The target is a bacterial enamine/imine deaminase. Its site consists mostly of loops, bordered by parts of a helix and of strands, and the binder is a 120-residue nanobody (VHH).

Target sequence: MIKRMPTSYGDVTLPACVVAGDYIFLSCHAGGHESADIIYQMEASFDSLGKSLESAGASFDDIVQINLYLKNIEDFRTARDVFYKYFKNGFPARMTTTTDFVSPPCLCMLDAIAYKQQNT

Starting nanobody: QVQLVESGGGVVQPGRSLRLSCAASGFTSSDYFMGWYRQAPGKQRELVASIDSDDGKTNYADSVKGRFTISRDNSKNTMYLQMNSLKPEDTAVYYCAKVDRGLAADQFYWGQGTQVTVSS

This is the structural model for those sequences.
């Protein structure tokens, strides 16, 4: 069974996440663009991802794969270190890449796949 | 329809002050921030200052902290940037922006820009 969790934002083409059986597929999340600081944006992006996980009944501990997208490769170590704040019980598999973003001040984005066994 | 009209730019000597204004109308989202951005020739557009729509929290680029102050007058739907102790490095086109937050990509609405030139 597929369940699509909406966002409070206006773009209806981008759900917060899609639940398919025990798997949760999280869309890309980005935030904190009121600041040019990579740590600020990483924390805002993680906090937004956490709200989408919560809407699907999951937490950061349920993430099995995460993608980190960066504007600038020089931000890698700083952005990576923010993960310690959000993952206390082990880290997910991760791909890190650099790319351009549609929002000019955007420095990072996150998407993820979570696993949460569903009850009847 | 979002409309943004800037004013207050000009040519001034180093150490002087200018005040920029941005009259705003046509808003369609409650989760947004307003900001001033600037672009010098051959440079990328950069965040100068931002102010949140709900709690009025401000953020500043390091290069302008202590010299520039962002503020708003909700009764006039107007945002201001007070620029004190101007330096030649502040020379740029200054843009007012309304930024509607999205899940992965913000929606930016830009003014036409106003030139600020600091020269002896």
């Amino acid at each position: 069974m597929i369940k699509r969790m909406p966002t409070s934002y206006g773009d209806v083409t981008l759900p917060a996440c899609v639940v398919a059986g025990d798997y949760i597929f999280l869309s890309c999340h980005a935030g904190g663009h009121e600041s040019a600081d990579i740590i600020y944006q990483m924390e805002a992006s993680f906090d937004s991802l956490g709200k989408s996980l919560e809407s699907a009944g999951a937490s950061f501990d349920d993430i099995v794969q995460i993608n980190l997208y960066l504007k600038n490769i020089e931000d890698f170590r700083t952005a990576r270190d923010v993960f310690y704040k959000y993952f206390k019980n082990g880290f997910p598999a991760r791909m890190t890449t650099t790319t351009d973003f549609v929002s000019p001040p955007c420095l990072c984005m996150l998407d993820a796949i979570a696993y949460k066994q569903q009850n009847t | 329809q979002v409309q943004l009209v800037e004013s207050g730019g000009g040519v001034v000597q180093p150490g002087r002050s200018l005040r920029l204004s941005c009259a705003a109308s046509g808003f369609t989202s409650s989760d947004y921030f307003m900001g001033w951005y600037r672009q010098a020739p051959g440079k990328q557009r950069e965040l100068v200052a931002s102010i949140d729509s709900d709690d009025g929290k401000t953020n500043y680029a390091d290069s302008v902290k202590g010299r520039f102050t962002i503020s708003r007058d909700n009764s006039k739907n107007t945002m201001y940037l007070q620029m004190n102790s101007l330096k030649p490095e502040d020379t740029a086109v200054y843009y007012c922006a309304k930024v509607d937050r999205g899940l992965a990509a913000d929606q930016f609405y830009w003014g036409q820009g106003t030139q600020v030139t600091v020269s002896s």

All structures and outcomes are computed, and none is confirmed by experiment. Numbering is sequential along each chain and follows no antibody scheme.

Initially, binder F33, L47, S50, N59 and R101 gather around target H33, E34 and S35, while CDR3 residues 103 to 108 extend over the neighboring surface.

## Mutant R101S

R101S removes a CDR3 arginine that forms a salt bridge with target E34. Versus the starting design, this mutant is probably a far weaker binder. The model cannot place it reliably, which suggests that the charge pair anchors the interface.

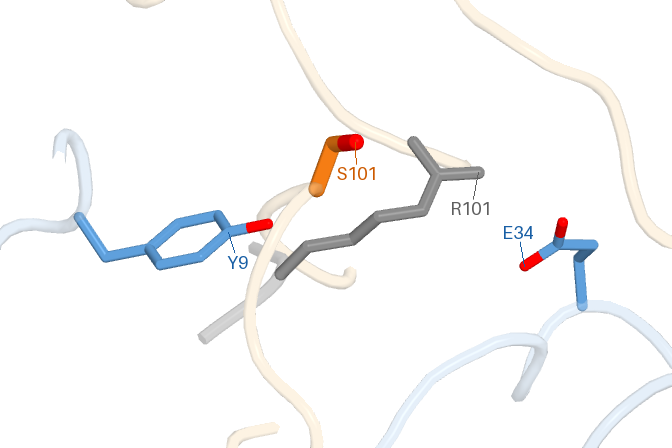
R101S is overlaid on the earlier pose, with the old side chain gray, the new one orange, and target Y9 and E34 blue. Here and below, any dashes link polar atoms that lie close in one sampled model; only those that persist from model to model count as bonds in the text.

## Mutant A105F

A105F enlarges a CDR3 alanine that touches target V102. With this change, binding should strengthen, and the mutant becomes the current lead. The pose shifts: the phenylalanine meets target T7 and L14, which binder L103 leaves, and the backbone of L103 hydrogen-bonds to target S8. The ring plausibly covers nonpolar surface that alanine cannot.

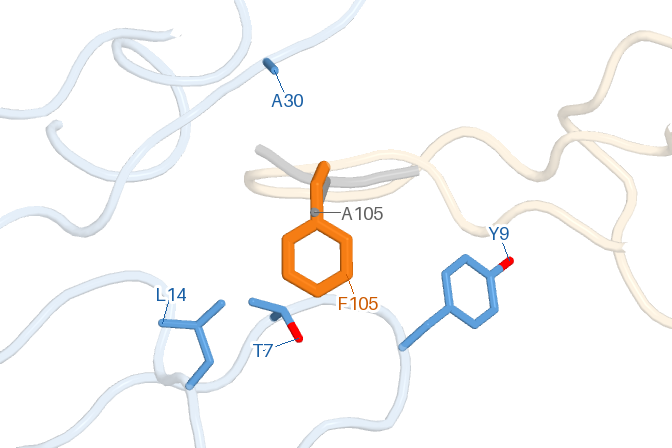
A105F is shown with target T7, Y9, L14 and A30, the old binder overlaid on the new pose.

## Mutant R101F

R101F puts an aromatic ring in place of the arginine paired with target E34. It may render the binder far less potent than the current lead. No dependable pose emerges, so bulk apparently cannot substitute for charge.

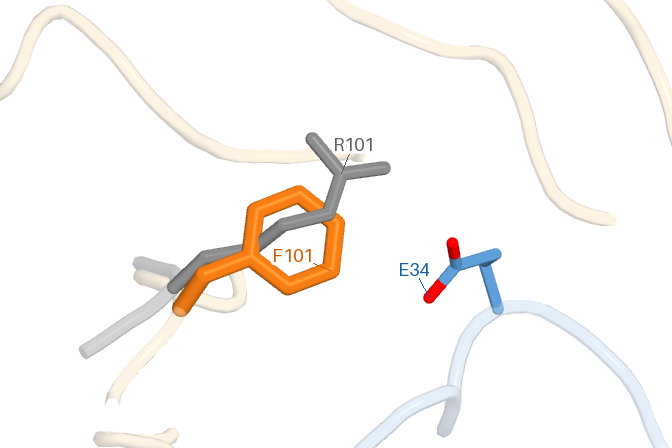
R101F is overlaid on the earlier pose beside target E34.

## Mutant A104D

A104D adds a charge to a CDR3 position that touches target H29 and hydrogen-bonds through its backbone to target A30 and S48. By the model's reckoning, this mutant binds far more weakly than the current lead. In a shifted pose, the aspartate loses those bonds and lies against target L14, C28 and M109, likely too nonpolar a setting for a carboxylate.

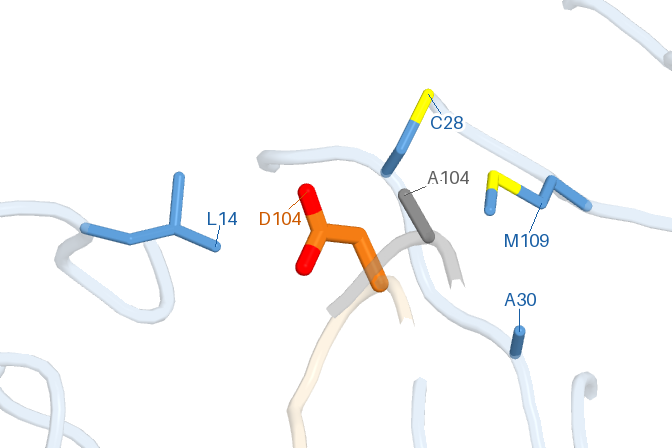
A104D is shown with target L14, C28, A30 and M109, the old binder overlaid on the new pose.

## Mutant R101K

R101K keeps the positive charge opposite target E34 on a shorter side chain. Versus the current lead, this mutant is probably the weaker binder. Lysine only grazes target Y9 and E34, suggesting that the salt bridge needs arginine's reach and geometry.

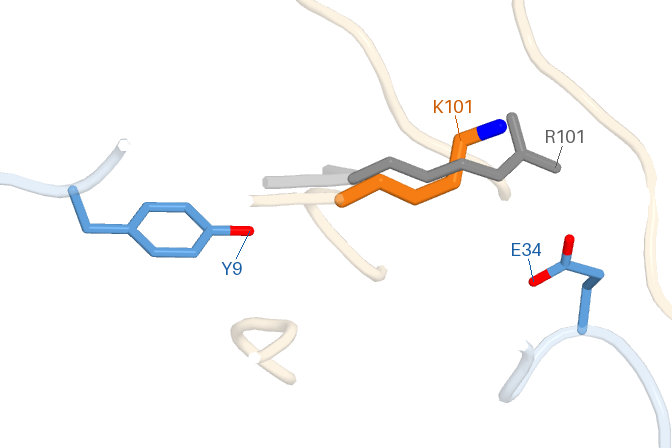
R101K is shown with target Y9 and E34.

## Mutant S50H

S50H replaces a CDR2 serine that rests against target E34 and hydrogen-bonds to its backbone. When it is applied, binding should weaken sharply. The model finds no trustworthy arrangement, perhaps because the ring crowds the target loop.

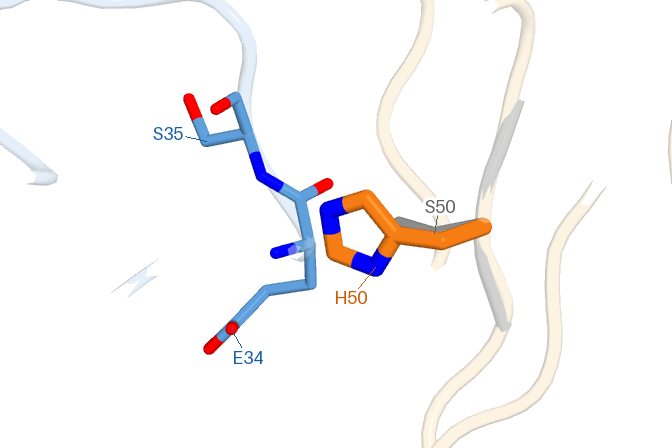
S50H is overlaid on the earlier pose near target E34 and S35.

## Mutant A104V

A104V adds a branched side chain where alanine meets target H29, A30 and S48. It may leave the binder about as potent as the current lead, and it is not kept. Valine retains the backbone bond to target A30 and reaches target T7, L14 and A16, but the lost bond to target S48 may offset that gain.

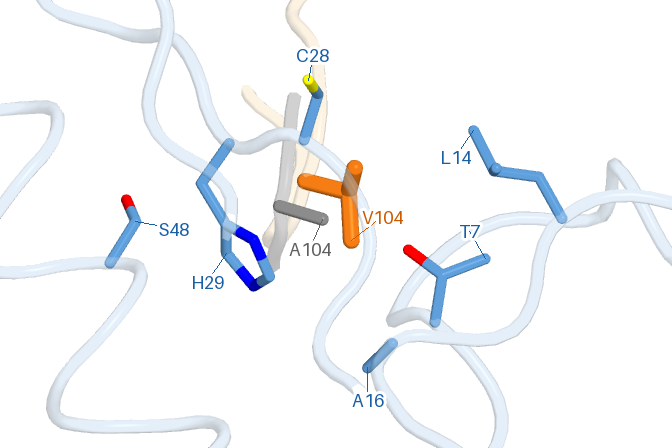
A104V is shown with target T7, L14, A16, H29 and S48.

## Mutant A104P

A104P puts a rigid ring at the same position beside target H29, A30 and S48. By the model's reckoning, this mutant is the stronger binder, and it becomes the current lead, retaining A105F. Proline keeps both backbone bonds and adds contact with target T7, Y9 and L14, while binder L103 pairs with the backbone of target S8. The ring may hold CDR3 in a suitable shape.

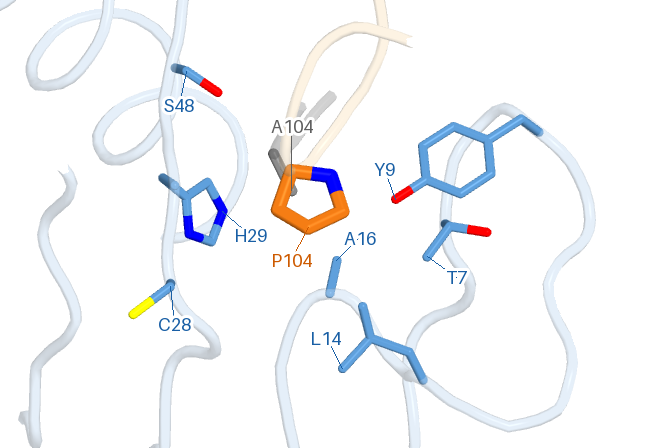
A104P is shown with target T7, Y9, L14, H29 and S48.

## Mutant L103I

L103I moves the branch point of a CDR3 residue that touches target S48 and K51 and bonds through its backbone to target S8. Versus the current lead, this mutant is probably the stronger binder, and the change is carried forward. Isoleucine keeps the contacts with target S8 and K51, and binder F105 gains target C28 and H29. Branching nearer the backbone may seat the loop better.

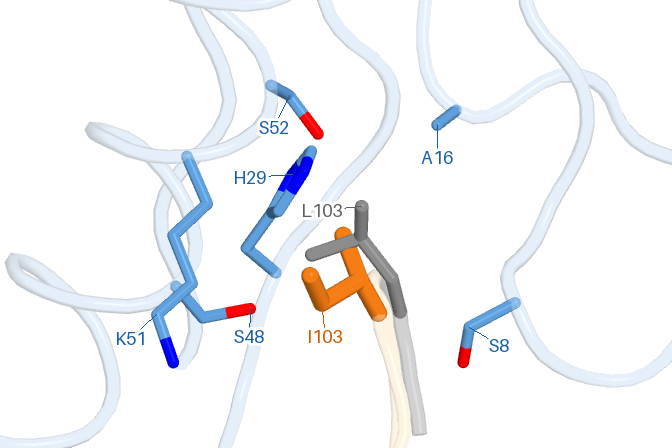
L103I is shown with target S8, H29, S48 and K51.

## Mutant F33D

F33D swaps a CDR1 ring lying against target H33 and E34 for an acid. With this change, binding should weaken greatly. The complex cannot be modelled reliably, plausibly because aspartate both gives up packing and repels target E34.

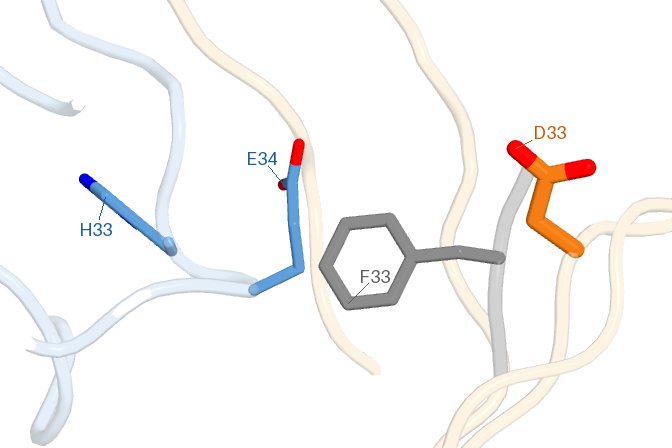
F33D is shown with target H33 and E34.

## Mutant S50D

S50D places an acid where serine bonds to the backbone of target E34. It may render the binder less potent than the current lead. Aspartate still touches target E34 but loses the hydrogen bond, and the neighboring negative charges likely add a cost.

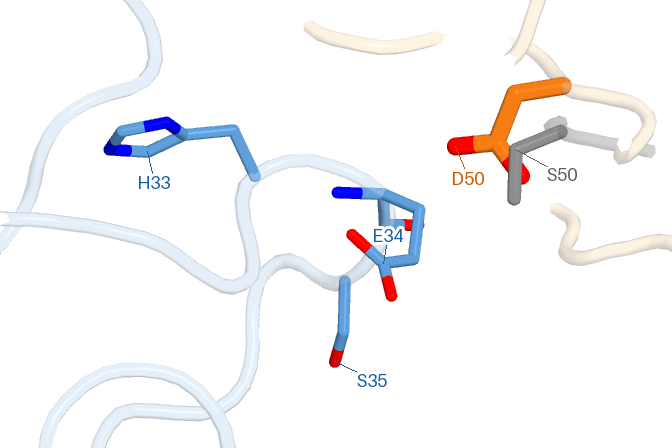
S50D is shown with target H33, E34 and S35.

## Mutant F108Y

F108Y adds a hydroxyl to a CDR3 ring contacting target H33 and P105. By the model's reckoning, this mutant is a much weaker binder than the current lead. Tyrosine keeps both contacts and hydrogen-bonds to target H33, while binder I103 loses a bond to target S8 and binder P104 leaves target Y9. These small differences do not explain so large a drop.

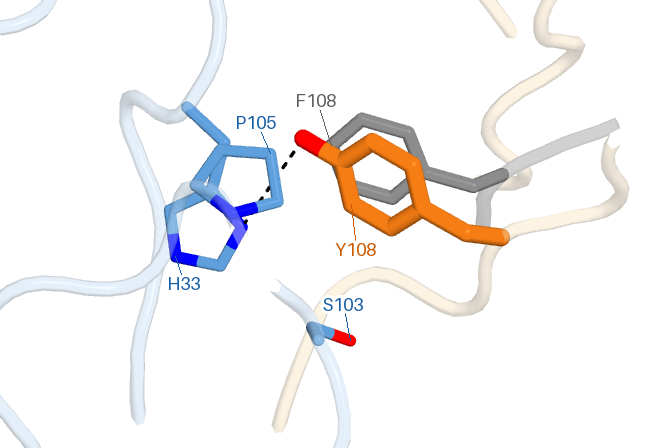
F108Y is shown with target H33, S103 and P105.

## Mutant P104I

P104I replaces the binder proline that touches target T7, Y9, A16 and H29 and bonds to target A30. When it is applied, binding should weaken markedly. Isoleucine makes similar contacts, but binder I103 loses its hydrogen bonds to target S8. Proline's advantage therefore seems to lie in shaping the loop.

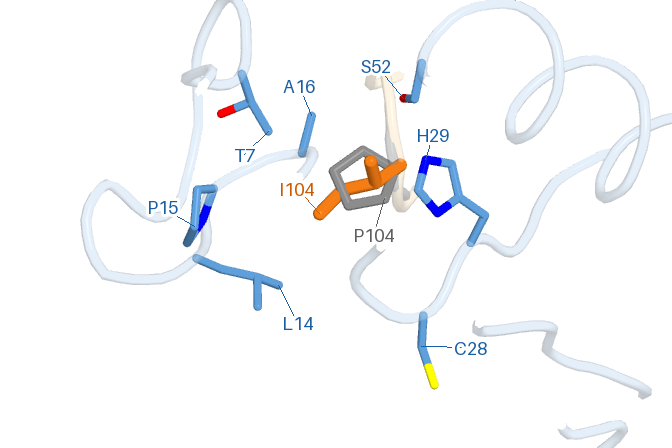
P104I is shown with target T7, L14, A16 and H29.

## Mutant F33L

F33L trades the ring against target H33 and E34 for a smaller nonpolar group. It may render the binder far less potent than the current lead. Leucine touches only target E34, and binder D106 also loses its hold on target H33. The flat ring likely supports the contacts around that histidine.

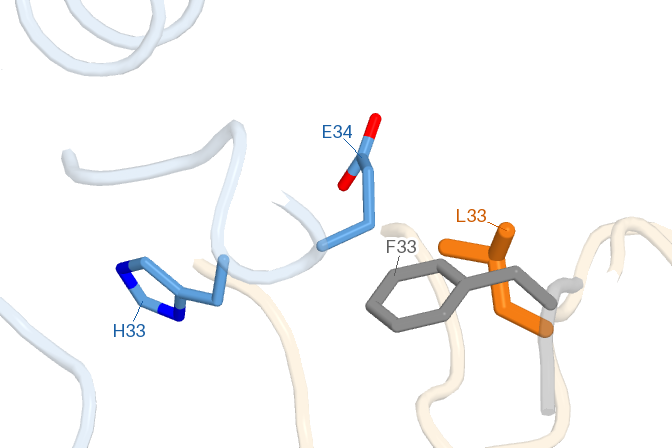
F33L is shown with target H33 and E34.

## Mutant F108S

F108S substitutes a small polar side chain for the ring on target H33 and P105. Versus the current lead, this mutant is probably a far weaker binder. Serine merely brushes target S103, and binder F105 loses target C28 and H29, so the missing ring may also help brace CDR3.

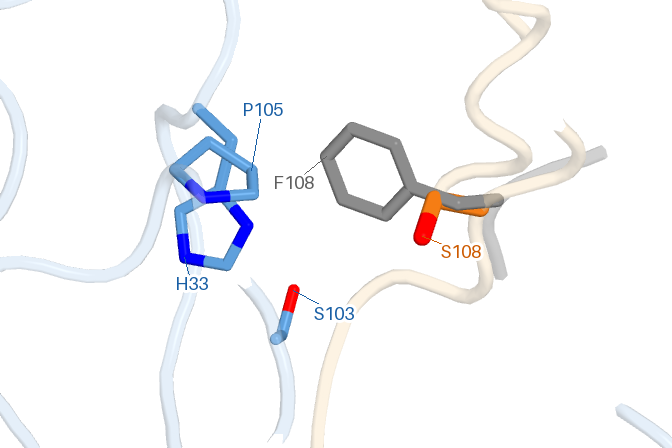
F108S is shown with target H33, S103 and P105.

## Mutant F105Y

F105Y adds a hydroxyl to the ring now lodged among target L14, C28, H29, A30 and M109. With this change, binding should weaken. Tyrosine retains only target L14 and A30, presumably because its polar tip fits this largely nonpolar pocket poorly.

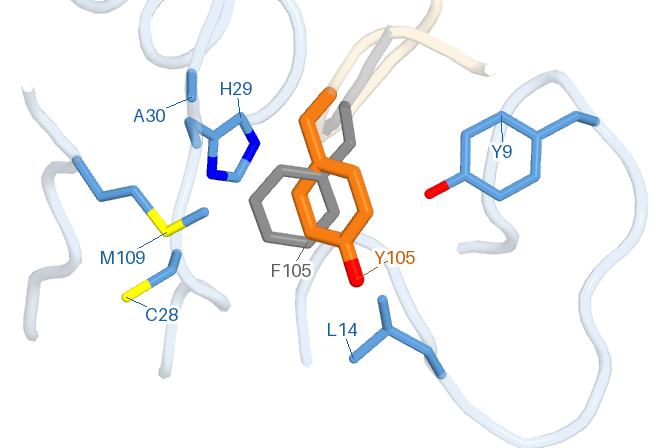
F105Y is shown with target L14, C28, H29, A30 and M109.

## Mutant I103V

I103V shortens the residue that touches target K51 and bonds to target S8. It may render the binder much less potent than the current lead. The model settles on no reliable pose, so contacts cannot explain why one carbon matters so much.

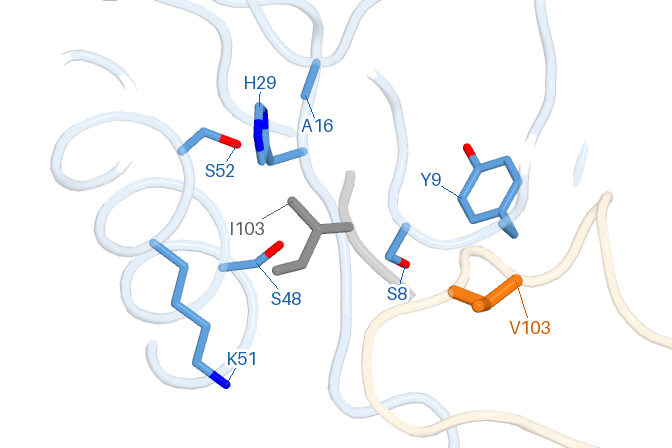
I103V is overlaid on the earlier pose near target S8, S48, K51 and S52.

## Final design and target preferences

The best design combines L103I, A104P and A105F and is predicted to bind far more strongly than the starting nanobody.

Final sequence: QVQLVESGGGVVQPGRSLRLSCAASGFTSSDYFMGWYRQAPGKQRELVASIDSDDGKTNYADSVKGRFTISRDNSKNTMYLQMNSLKPEDTAVYYCAKVDRGIPFDQFYWGQGTQVTVSS

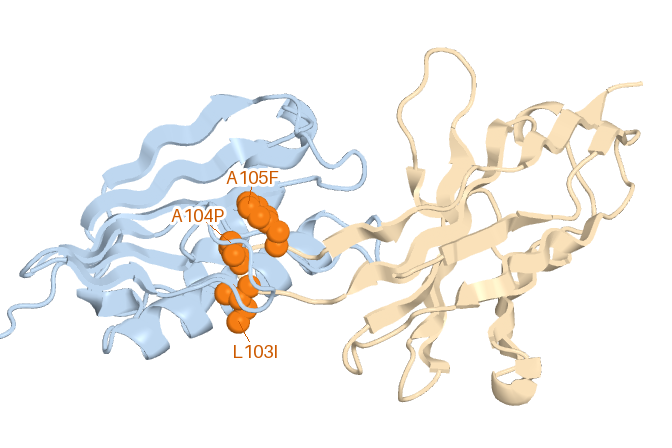
The final complex is shown with the target pale blue, the binder pale orange and the changed side chains as orange spheres.

The predictions favor a firmly shaped, nonpolar CDR3 tip. Isoleucine at binder position 103 and proline at 104 present backbone groups to target S8 and A30, while phenylalanine at 105 fits among target L14, C28, H29 and M109. Around target H33 and E34, they favor arginine at binder position 101 for the salt bridge, a small serine at 50 for hydrogen bonding, and phenylalanines at 33 and 108 for packing.

On the binder, they disfavor acids at 33, 50 and 104, histidine at 50, smaller side chains at 33, 103 and 108, and isoleucine in place of proline at 104. Even conservative changes, such as lysine at 101 or tyrosine at 105 or 108, are expected to weaken binding.